Interviewer: The target is a DUF6455 domain-containing protein from Phyllobacteriaceae: MGYFKLLDRISNRADLMERMMRKLGVREAVTQMPDAPSVMRNATIRCVSCSHSKECASWLDAATAPAHAPGYCRNRELFEFVADA

The starting antibody Fv, numbered sequentially along each chain, is: VH: QVQLVESGGGVVRPGRSLRLSCAASGFTFSSYDMNWVRQAPGKGLEWVAYISSDGSEKYYRDSVKGRFTISRDDSKNTLYLQMNSLRTEDTAVYYCARDNDNDNDGDSTDGGMGVWGLGTTVTVSS VL: DIVMTQSPLSLSVTPGEPASISCRSSQSFSNPYGIQLIDWYLQKPGHSPQLLIYLGFIRASGVPDRFSGSGSGTEYTLKISRVEAEDVGVYYCMQKGEYSYTFGQGTKLEIK

Structure prediction before any mutation:
């Protein structure tokens, strides 16, 4: 029912977000932000509401050391903000 | 475009039966879990029943267990509610609602019950 | 069984002013992600319910950004930053349970 399906959705989308941060090399920078718990929660929310999850997963499977998130990524601005690149 | 249309409501005596239908259009019906939600006159919303997209899971509010049966026919894009042993407290407008919480739809933009029908009225009176 | 208690049950608001509606559940819905399994619905007079907020704070498509959801533990809040005439209706929170959904009793919003 909806409870378990939503928990699965949150978990799957949080995993996509984690993979994206690792691919971009920004995970440590994001987790060291002054309000990191709120930043991580809001970033997870953007992935839970994202309509590009299948496209995102395919891109993550194919990408090697990308400089930028895909244009559709709702966390792109966050990742650019924390990146020194 | 995305639409749900309920039918089958009416006026019946206590102890009788009714079958409600909900015709779905504009989306892939078989991909979605479905709900029935009711509203007694002048009262709030009350969830009634749930069926999973593959029909393998069905859940009911306690007050209707054993009397109501939710079902679906994906070949007809139709959701059903068989209501037996009707009581006066079952008097309500009955809505069908599409449940979007399933992550298997992948690129659905929303969770929650994002699509509702207009409702069909069931009146149970002596 | 989950009980959802809304407060206030009725409120009257001058257009342009903020409004706040609370919902309290009899069970905690905390999770590692800080995300609540609560929806908010609006039923305008003479209409079917419509989804406003899901997962406690995510606005459904087409819902204006003056609507926001928040909460923690067993307390959840829907806020309208500037009430408009079209916001009149009854607001419901709904808890998503393992085997059932539970609506609050509703909060009627009227224009003063």
């Amino acid at each position: 029912m909806g409870y378990f399906k939503l928990l699965d959705r949150i978990s799957n989308r949080a995993d996509l977000m984690e993979r994206m941060m690792r691919k971009l090399g920004v995970r440590e920078a994001v987790t060291q932000m002054p309000d990191a718990p709120s930043v991580m929660r809001n970033a997870t929310i953007r992935c839970v509401s994202c309509s590009h999850s299948k496209e995102c997963a395919s891109w993550l499977d194919a990408a090697t050391a990308p400089a930028h998130a895909p244009g559709y990524c709702r966390n792109r601005e966050l990742f650019e903000f924390v990146a020194d690149a | 475009q995305v639409q749900l249309v309920e039918s089958g409501g009416g006026v019946v005596r206590p102890g009788r039966s009714l079958r409600l239908s909900c015709a779905a259009s504009g989306f892939t019906f078989s991909s979605y879990d479905m709900n029935w939600v009711r509203q007694a006159p002048g009262k709030g919303l009350e969830w009634v029943a749930y069926i999973s997209s593959d029909g393998s899971e069905k859940y009911y509010r306690d007050s209707v267990k054993g009397r109501f049966t939710i079902s679906r026919d994906d070949s007809k894009n139709t959701l059903y509610l068989q209501m037996n042993s009707l009581r006066t407290e079952d008097t309500a407008v009955y809505y069908c609602a599409r449940d979007n919480d399933n992550d298997n739809d992948g690129d659905s933009t929303d969770g929650g019950m994002g699509v509702w029908g207009l409702g069909t009225t069931v009146t149970v009176s002596s | 069984d989950i009980v959802m208690t809304q407060s206030p049950l009725s409120l009257s608001v001058t257009p342009g002013e903020p409004a706040s509606i609370s919902c309290r559940s009899s069970q905690s819905f905390s999770n590692p992600y800080g995300i609540q399994l609560i929806d908010w619905y609006l039923q305008k007079p003479g209409h079917s319910p419509q989804l406003l907020i899901y997962l406690g704070f995510i606005r459904a498509s087409g819902v204006p950004d003056r609507f926001s959801g928040s909460g923690s533990g067993t307390e959840y809040t829907l806020k309208i930053s500037r009430v408009e005439a079209e916001d009149v209706g009854v607001y419901y929170c709904m808890q998503k349970g393992e085997y059932s959904y539970t609506f609050g009793q509703g909060t009627k919003l009227e224009i003063k």

Designer: All structures and binding effects here are computed predictions, not measurements.

Interviewer: The first candidate is D to E at position H:101, in the heavy chain's CDR-H3, where aspartate touches the target's L6. Is the prediction a gain, a loss or no change?

Designer: Essentially no change, so the start remains the incumbent. Glutamate finds no lasting contact, which suggests that touching L6 from here adds little.

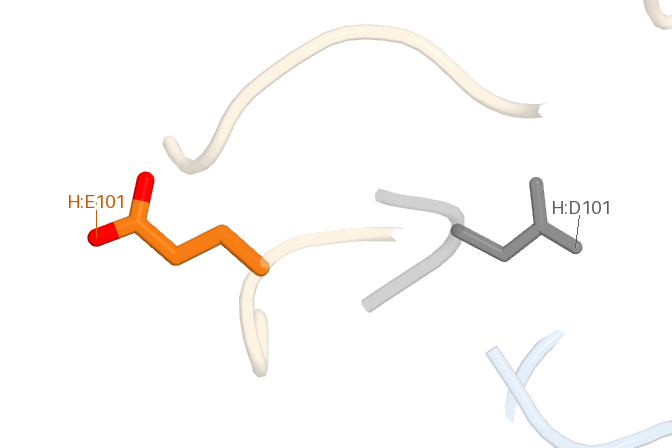
D to E at position H:101, with the old side chain gray and the new orange; target residues, blue in close-ups, are too distant to appear. Throughout, dashed lines are the polar contacts of just the one model drawn; only those that persist from model to model count as bonds in the text.

Interviewer: In the light chain's CDR-L3, take G to W at position L:97, E to F at L:98 and Y to M at L:101. The originals lie along target residues M1 to F4, with the tyrosine hydrogen-bonding to G2's backbone. Does this improve binding?

Designer: No, predicted binding is worse, and the edits are dropped. The model cannot place this binder reliably, so contacts explain nothing and no single edit takes the blame.

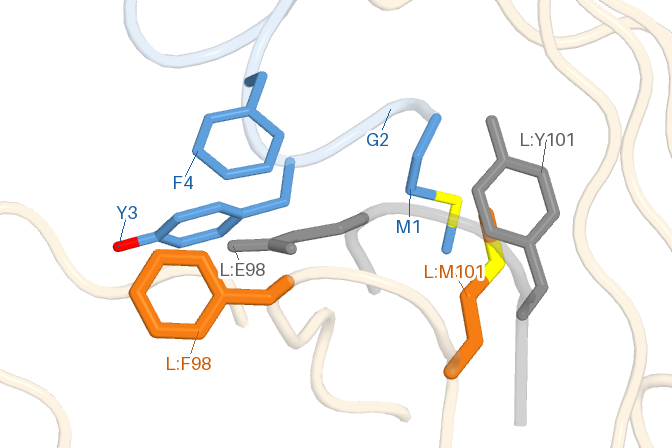
E to F at position L:98 and Y to M at L:101, with target M1, G2, Y3 and F4.

Interviewer: G to P at position H:106 replaces a CDR-H3 glycine with no stable contact. Is that better, worse or the same as the incumbent?

Designer: Better in the model, and it becomes the incumbent. Proline's backbone hydrogen-bonds to target R13 and S53, and it rests against K54. Its ring probably steadies the loop in a shape that suits this surface.

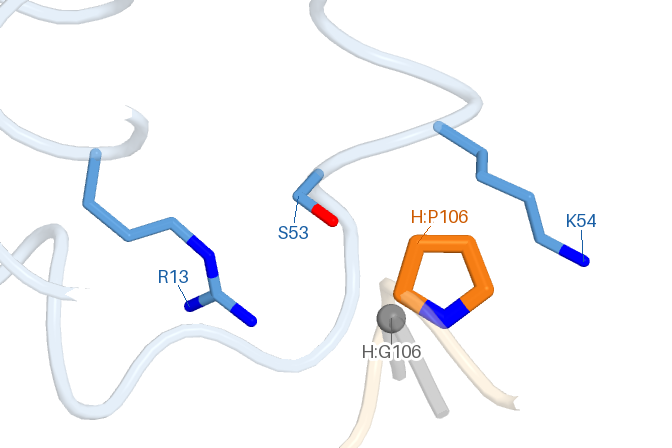
G to P at position H:106, with target R13, S53 and K54.

Interviewer: In CDR-L2, L:F57 leans on the target's I45. Would F to M at position L:57 outcompete the incumbent?

Designer: Yes, it is predicted to, and the edit is kept. Methionine meets the same I45, so the contacts leave the gain unexplained, though a flexible side chain may fit that helix more comfortably.

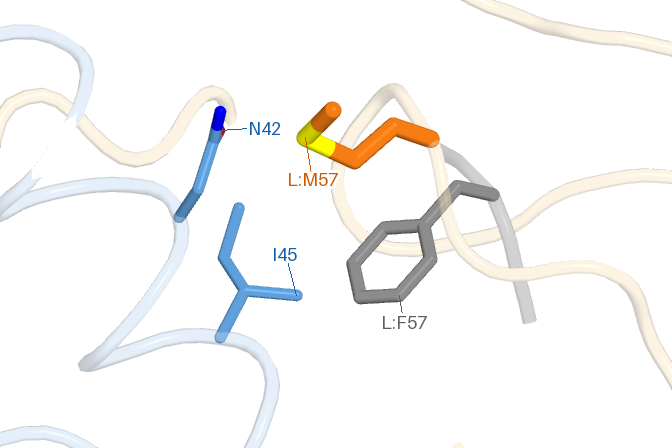
F to M at position L:57, with target N42 and I45.

Interviewer: H:D107 in CDR-H3 lies along target S51 to K54, hydrogen-bonding to S53 and K54. What happens with D to A at position H:107?

Designer: Predicted binding weakens, so aspartate stays. Alanine only grazes target R13, C50, S51 and S53. Losing the carboxylate's hydrogen bonds is the likely cost.

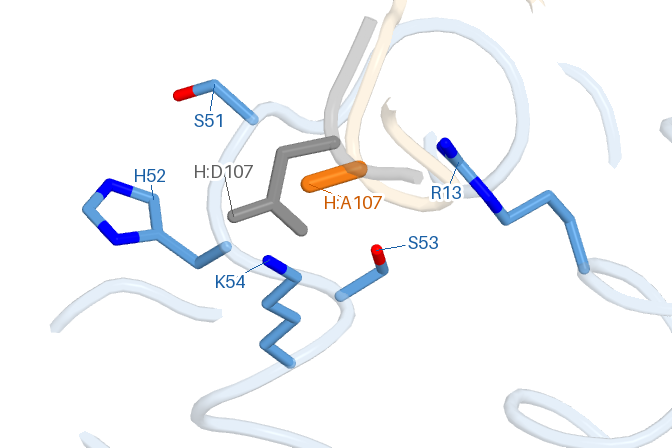
D to A at position H:107, with target R13 and S51 to K54.

Interviewer: Nearby, H:D103 forms a salt bridge with target K5. Gain, loss or no change from D to R at position H:103?

Designer: A predicted loss. Arginine touches K5 and bonds to target F4's backbone, but K5 loses its bridges to both this position and H:D33. That lysine appears to need acidic partners.

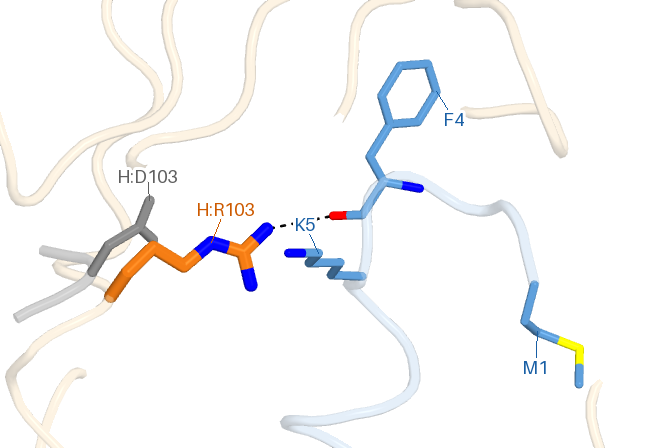
D to R at position H:103, with target M1, F4 and K5.

Interviewer: H:G111, also in CDR-H3, has no consistent partner. Does G to L at position H:111 improve binding?

Designer: Yes, by prediction, and it is carried forward. Leucine lies against target R9, while H:P106 gains a backbone bond to R9 and H:D107 a salt bridge to target R13. It may fill empty space and settle the loop.

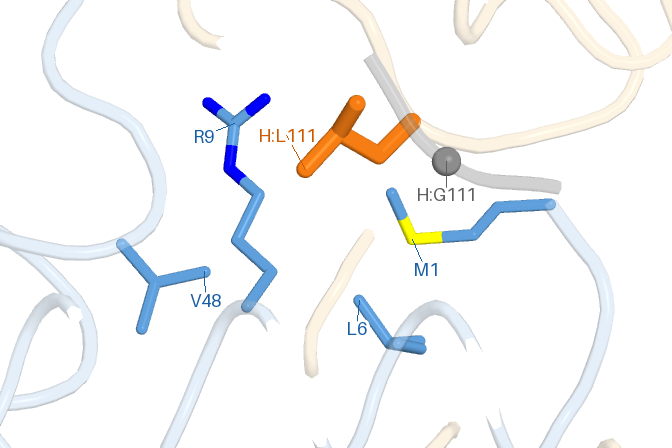
G to L at position H:111, with target M1, L6, R9 and V48.

Interviewer: H:D101 now sits against target M1. Is D to K at position H:101 better, worse or the same?

Designer: Worse, as computed. Lysine scarcely reaches M1, and H:D33 loses its bonds to target G2 and K5. Since glutamate is tolerated here, positive charge near the target's basic N-terminal region is the likely problem.

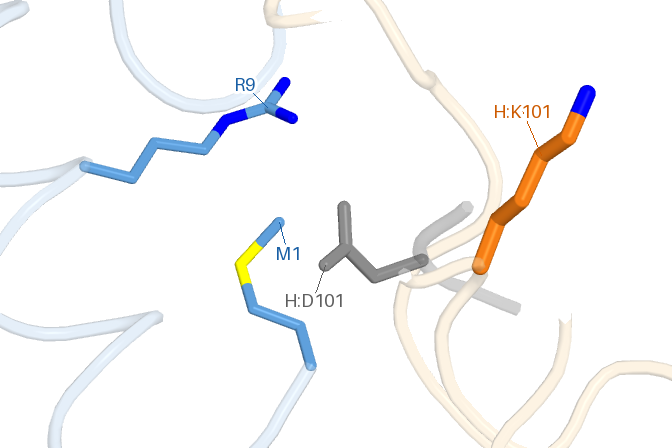
D to K at position H:101, with target M1 and R9.

Interviewer: In CDR-L3, L:K96 hydrogen-bonds to target M1's backbone. Would K to H at position L:96 outcompete the incumbent?

Designer: No, it is expected to lose. Histidine touches target L6 instead, and H:L111 slips off R9. Lysine's reach probably matters for that backbone bond.

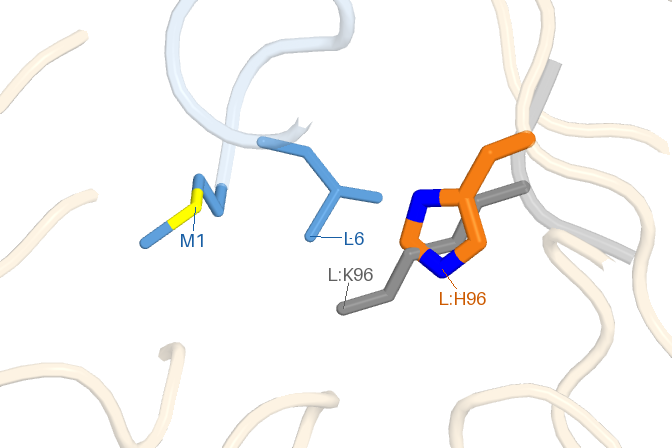
K to H at position L:96, with target M1 and L6.

Interviewer: H:P106 touches target K54 and bonds through its backbone to R9 and R13. What happens with P to E at position H:106?

Designer: Modelled binding gets much weaker. Glutamate keeps the R9 bond and forms a salt bridge with R13, but H:S108 loses its own bond to R9. Charge pairing apparently cannot replace proline's hold on loop shape.

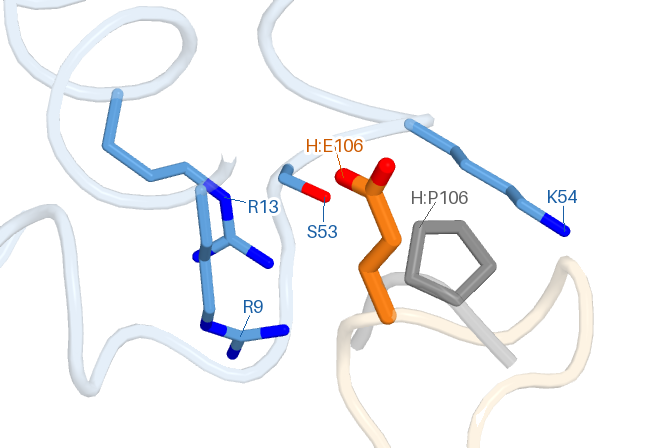
P to E at position H:106, with target R9, R13, S53 and K54.

Interviewer: Now take S to P at position L:30 in CDR-L1, E to P at L:98 and Y to M at L:101. The serine has no regular contact, the glutamate touches target Y3 and F4, and the tyrosine bonds to M1's backbone. Gain, loss or no change?

Designer: A predicted gain, and all three join the incumbent. L:P30 brushes Y3, L:P98 lies against Y3 and F4, and L:M101 holds no contact. L:Y99 also reaches F4. Proline may suit those aromatic rings better than a charged residue does, but no edit can be credited alone.

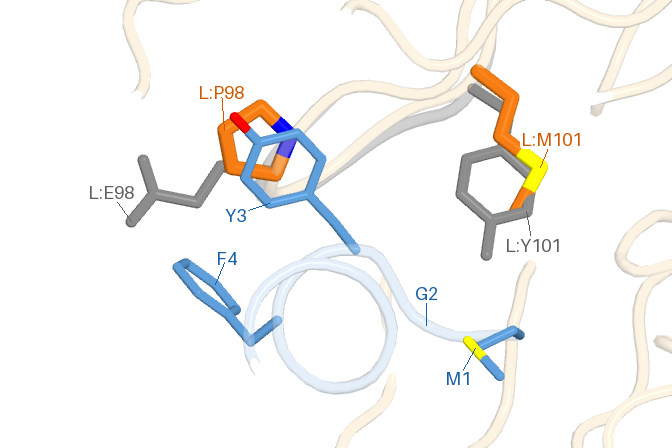
E to P at position L:98 and Y to M at L:101, with target M1 to F4.

Interviewer: Consider S to R at position H:108, Y to I at L:33 and P to L at L:98. The CDR-H3 serine's backbone bonds to target R9, the CDR-L1 tyrosine covers I10 and A14 and bonds to S11, and the proline meets Y3 and F4. Does this improve binding?

Designer: No, predicted binding is far worse. Arginine lets go of R9, isoleucine shifts to target T44, and leucine retains only Y3. Any of these losses along the target's first helix could contribute.

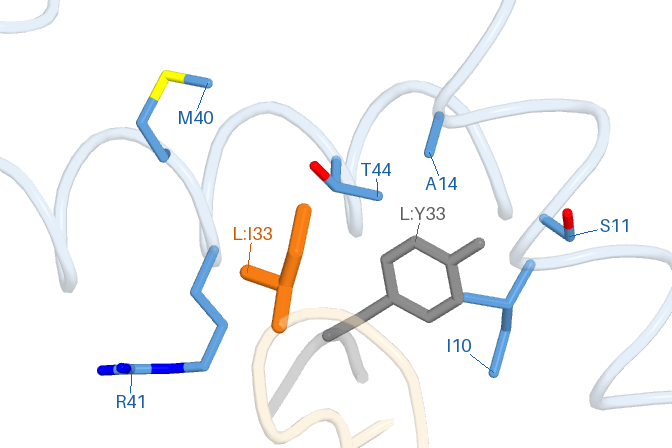
Y to I at position L:33, with target I10, S11, A14, M40, R41 and T44.

Interviewer: From those same residues and contacts, is S to Y at position H:108, with Y to Q at L:33 and P to R at L:98, better, worse or the same?

Designer: Worse in the model. Tyrosine touches target R9, glutamine meets I10, A14 and T44, and arginine keeps Y3 and F4. The lost hydrogen bonds to R9 and S11 may matter, though the edits' effects cannot be separated.

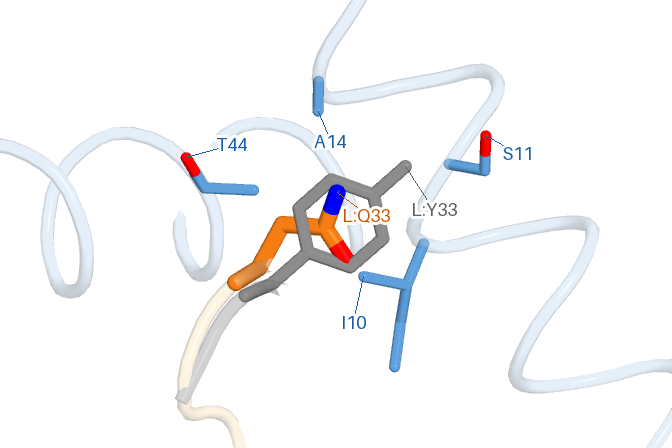
Y to Q at position L:33, with target I10, S11, A14 and T44.

Interviewer: Would S to P at position H:108 alone, where the backbone bonds to target R9, outcompete the incumbent?

Designer: No, it is predicted to lose. Proline touches R9 without that hydrogen bond. Every candidate replacing this serine lacks the bond, so serine may permit the backbone geometry it needs.

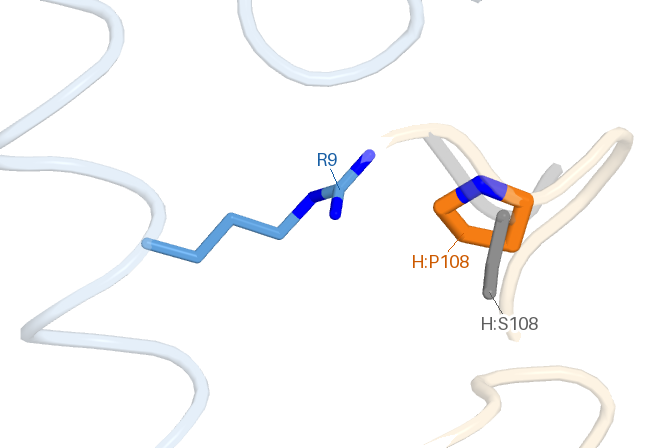
S to P at position H:108, with target R9.

Interviewer: What happens with P to D at position H:106, where proline engages target R9, R13 and K54?

Designer: Computed binding falls sharply. Aspartate bonds to target S53 and still touches K54, but the backbone bonds to both arginines vanish, and H:D107 loses R13, S51 and H52. As with glutamate, loop shape seems to suffer.

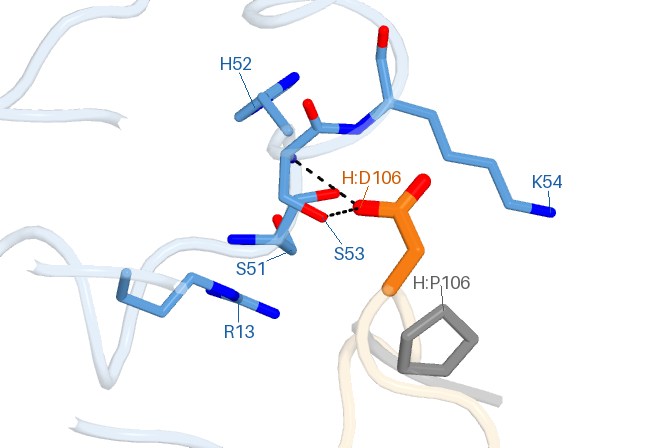
P to D at position H:106, with target R13 and S51 to K54.

Interviewer: In CDR-L2, L:L55 nestles against target I45 and V48. Gain, loss or no change from L to W at position L:55?

Designer: A large predicted loss. Tryptophan keeps both and adds target L6 and I10, but H:P106, L:F29 and L:Y33 lose touch with K54, Y3 and A14 respectively. The bulky ring probably pushes other loops out of place.

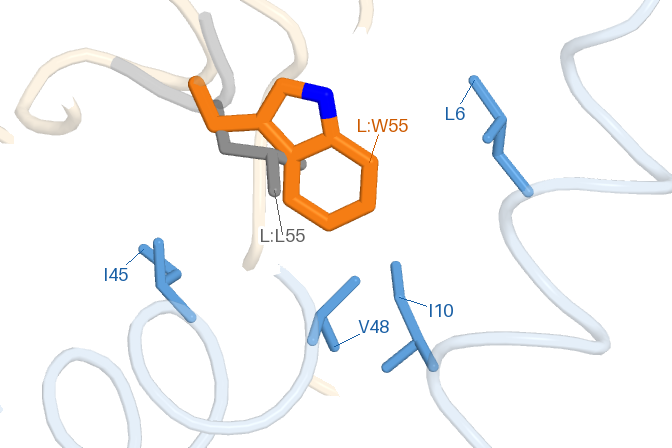
L to W at position L:55, with target L6, I10, I45 and V48.

Interviewer: H:D99 in CDR-H3 touches target M1 and bonds to its backbone. Does D to M at position H:99 improve binding?

Designer: No, the prediction is roughly neutral, and the incumbent stands. Methionine only skims M1, so that bond appears dispensable.

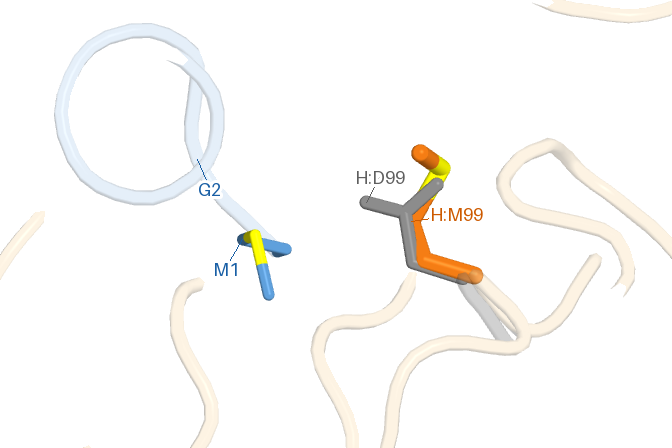
D to M at position H:99, with target M1 and G2.

Interviewer: Which candidate is best overall?

Designer: The one carrying H:P106, H:L111, L:P30, L:M57, L:P98 and L:M101. It is predicted to bind far better than the start, with a confidently modelled interface: VH: QVQLVESGGGVVRPGRSLRLSCAASGFTFSSYDMNWVRQAPGKGLEWVAYISSDGSEKYYRDSVKGRFTISRDDSKNTLYLQMNSLRTEDTAVYYCARDNDNDNDPDSTDLGMGVWGLGTTVTVSS VL: DIVMTQSPLSLSVTPGEPASISCRSSQSFPNPYGIQLIDWYLQKPGHSPQLLIYLGMIRASGVPDRFSGSGSGTEYTLKISRVEAEDVGVYYCMQKGPYSMTFGQGTKLEIK

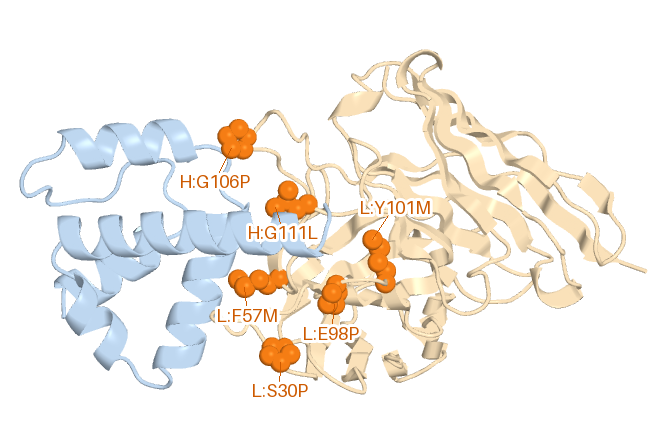
The final complex, with the target pale blue, the binder pale orange and side chains that differ from the start as orange spheres.

Interviewer: What does this target want from a binder?

Designer: The predictions favor a firmly shaped, acidic CDR-H3. That means proline at H:106, serine at H:108 and leucine at H:111 around target R9, aspartate at H:107 for R13 and the S51 to S53 loop, and aspartates at H:33 and H:103 for K5.

On the light chain, they favor moderately sized nonpolar residues, L:L55 and L:M57, against target I45, and L:K96 reaching M1's backbone. L:Y33 along target I10 to A14 and L:P98 against Y3 and F4 also look useful, though that evidence comes only from combined edits.

They disfavor positive charge at H:101 or H:103, acids at H:106, stripping the carboxylate from H:107, and tryptophan's bulk at L:55. A new contact seems worth little when it disturbs the fit of the surrounding loops.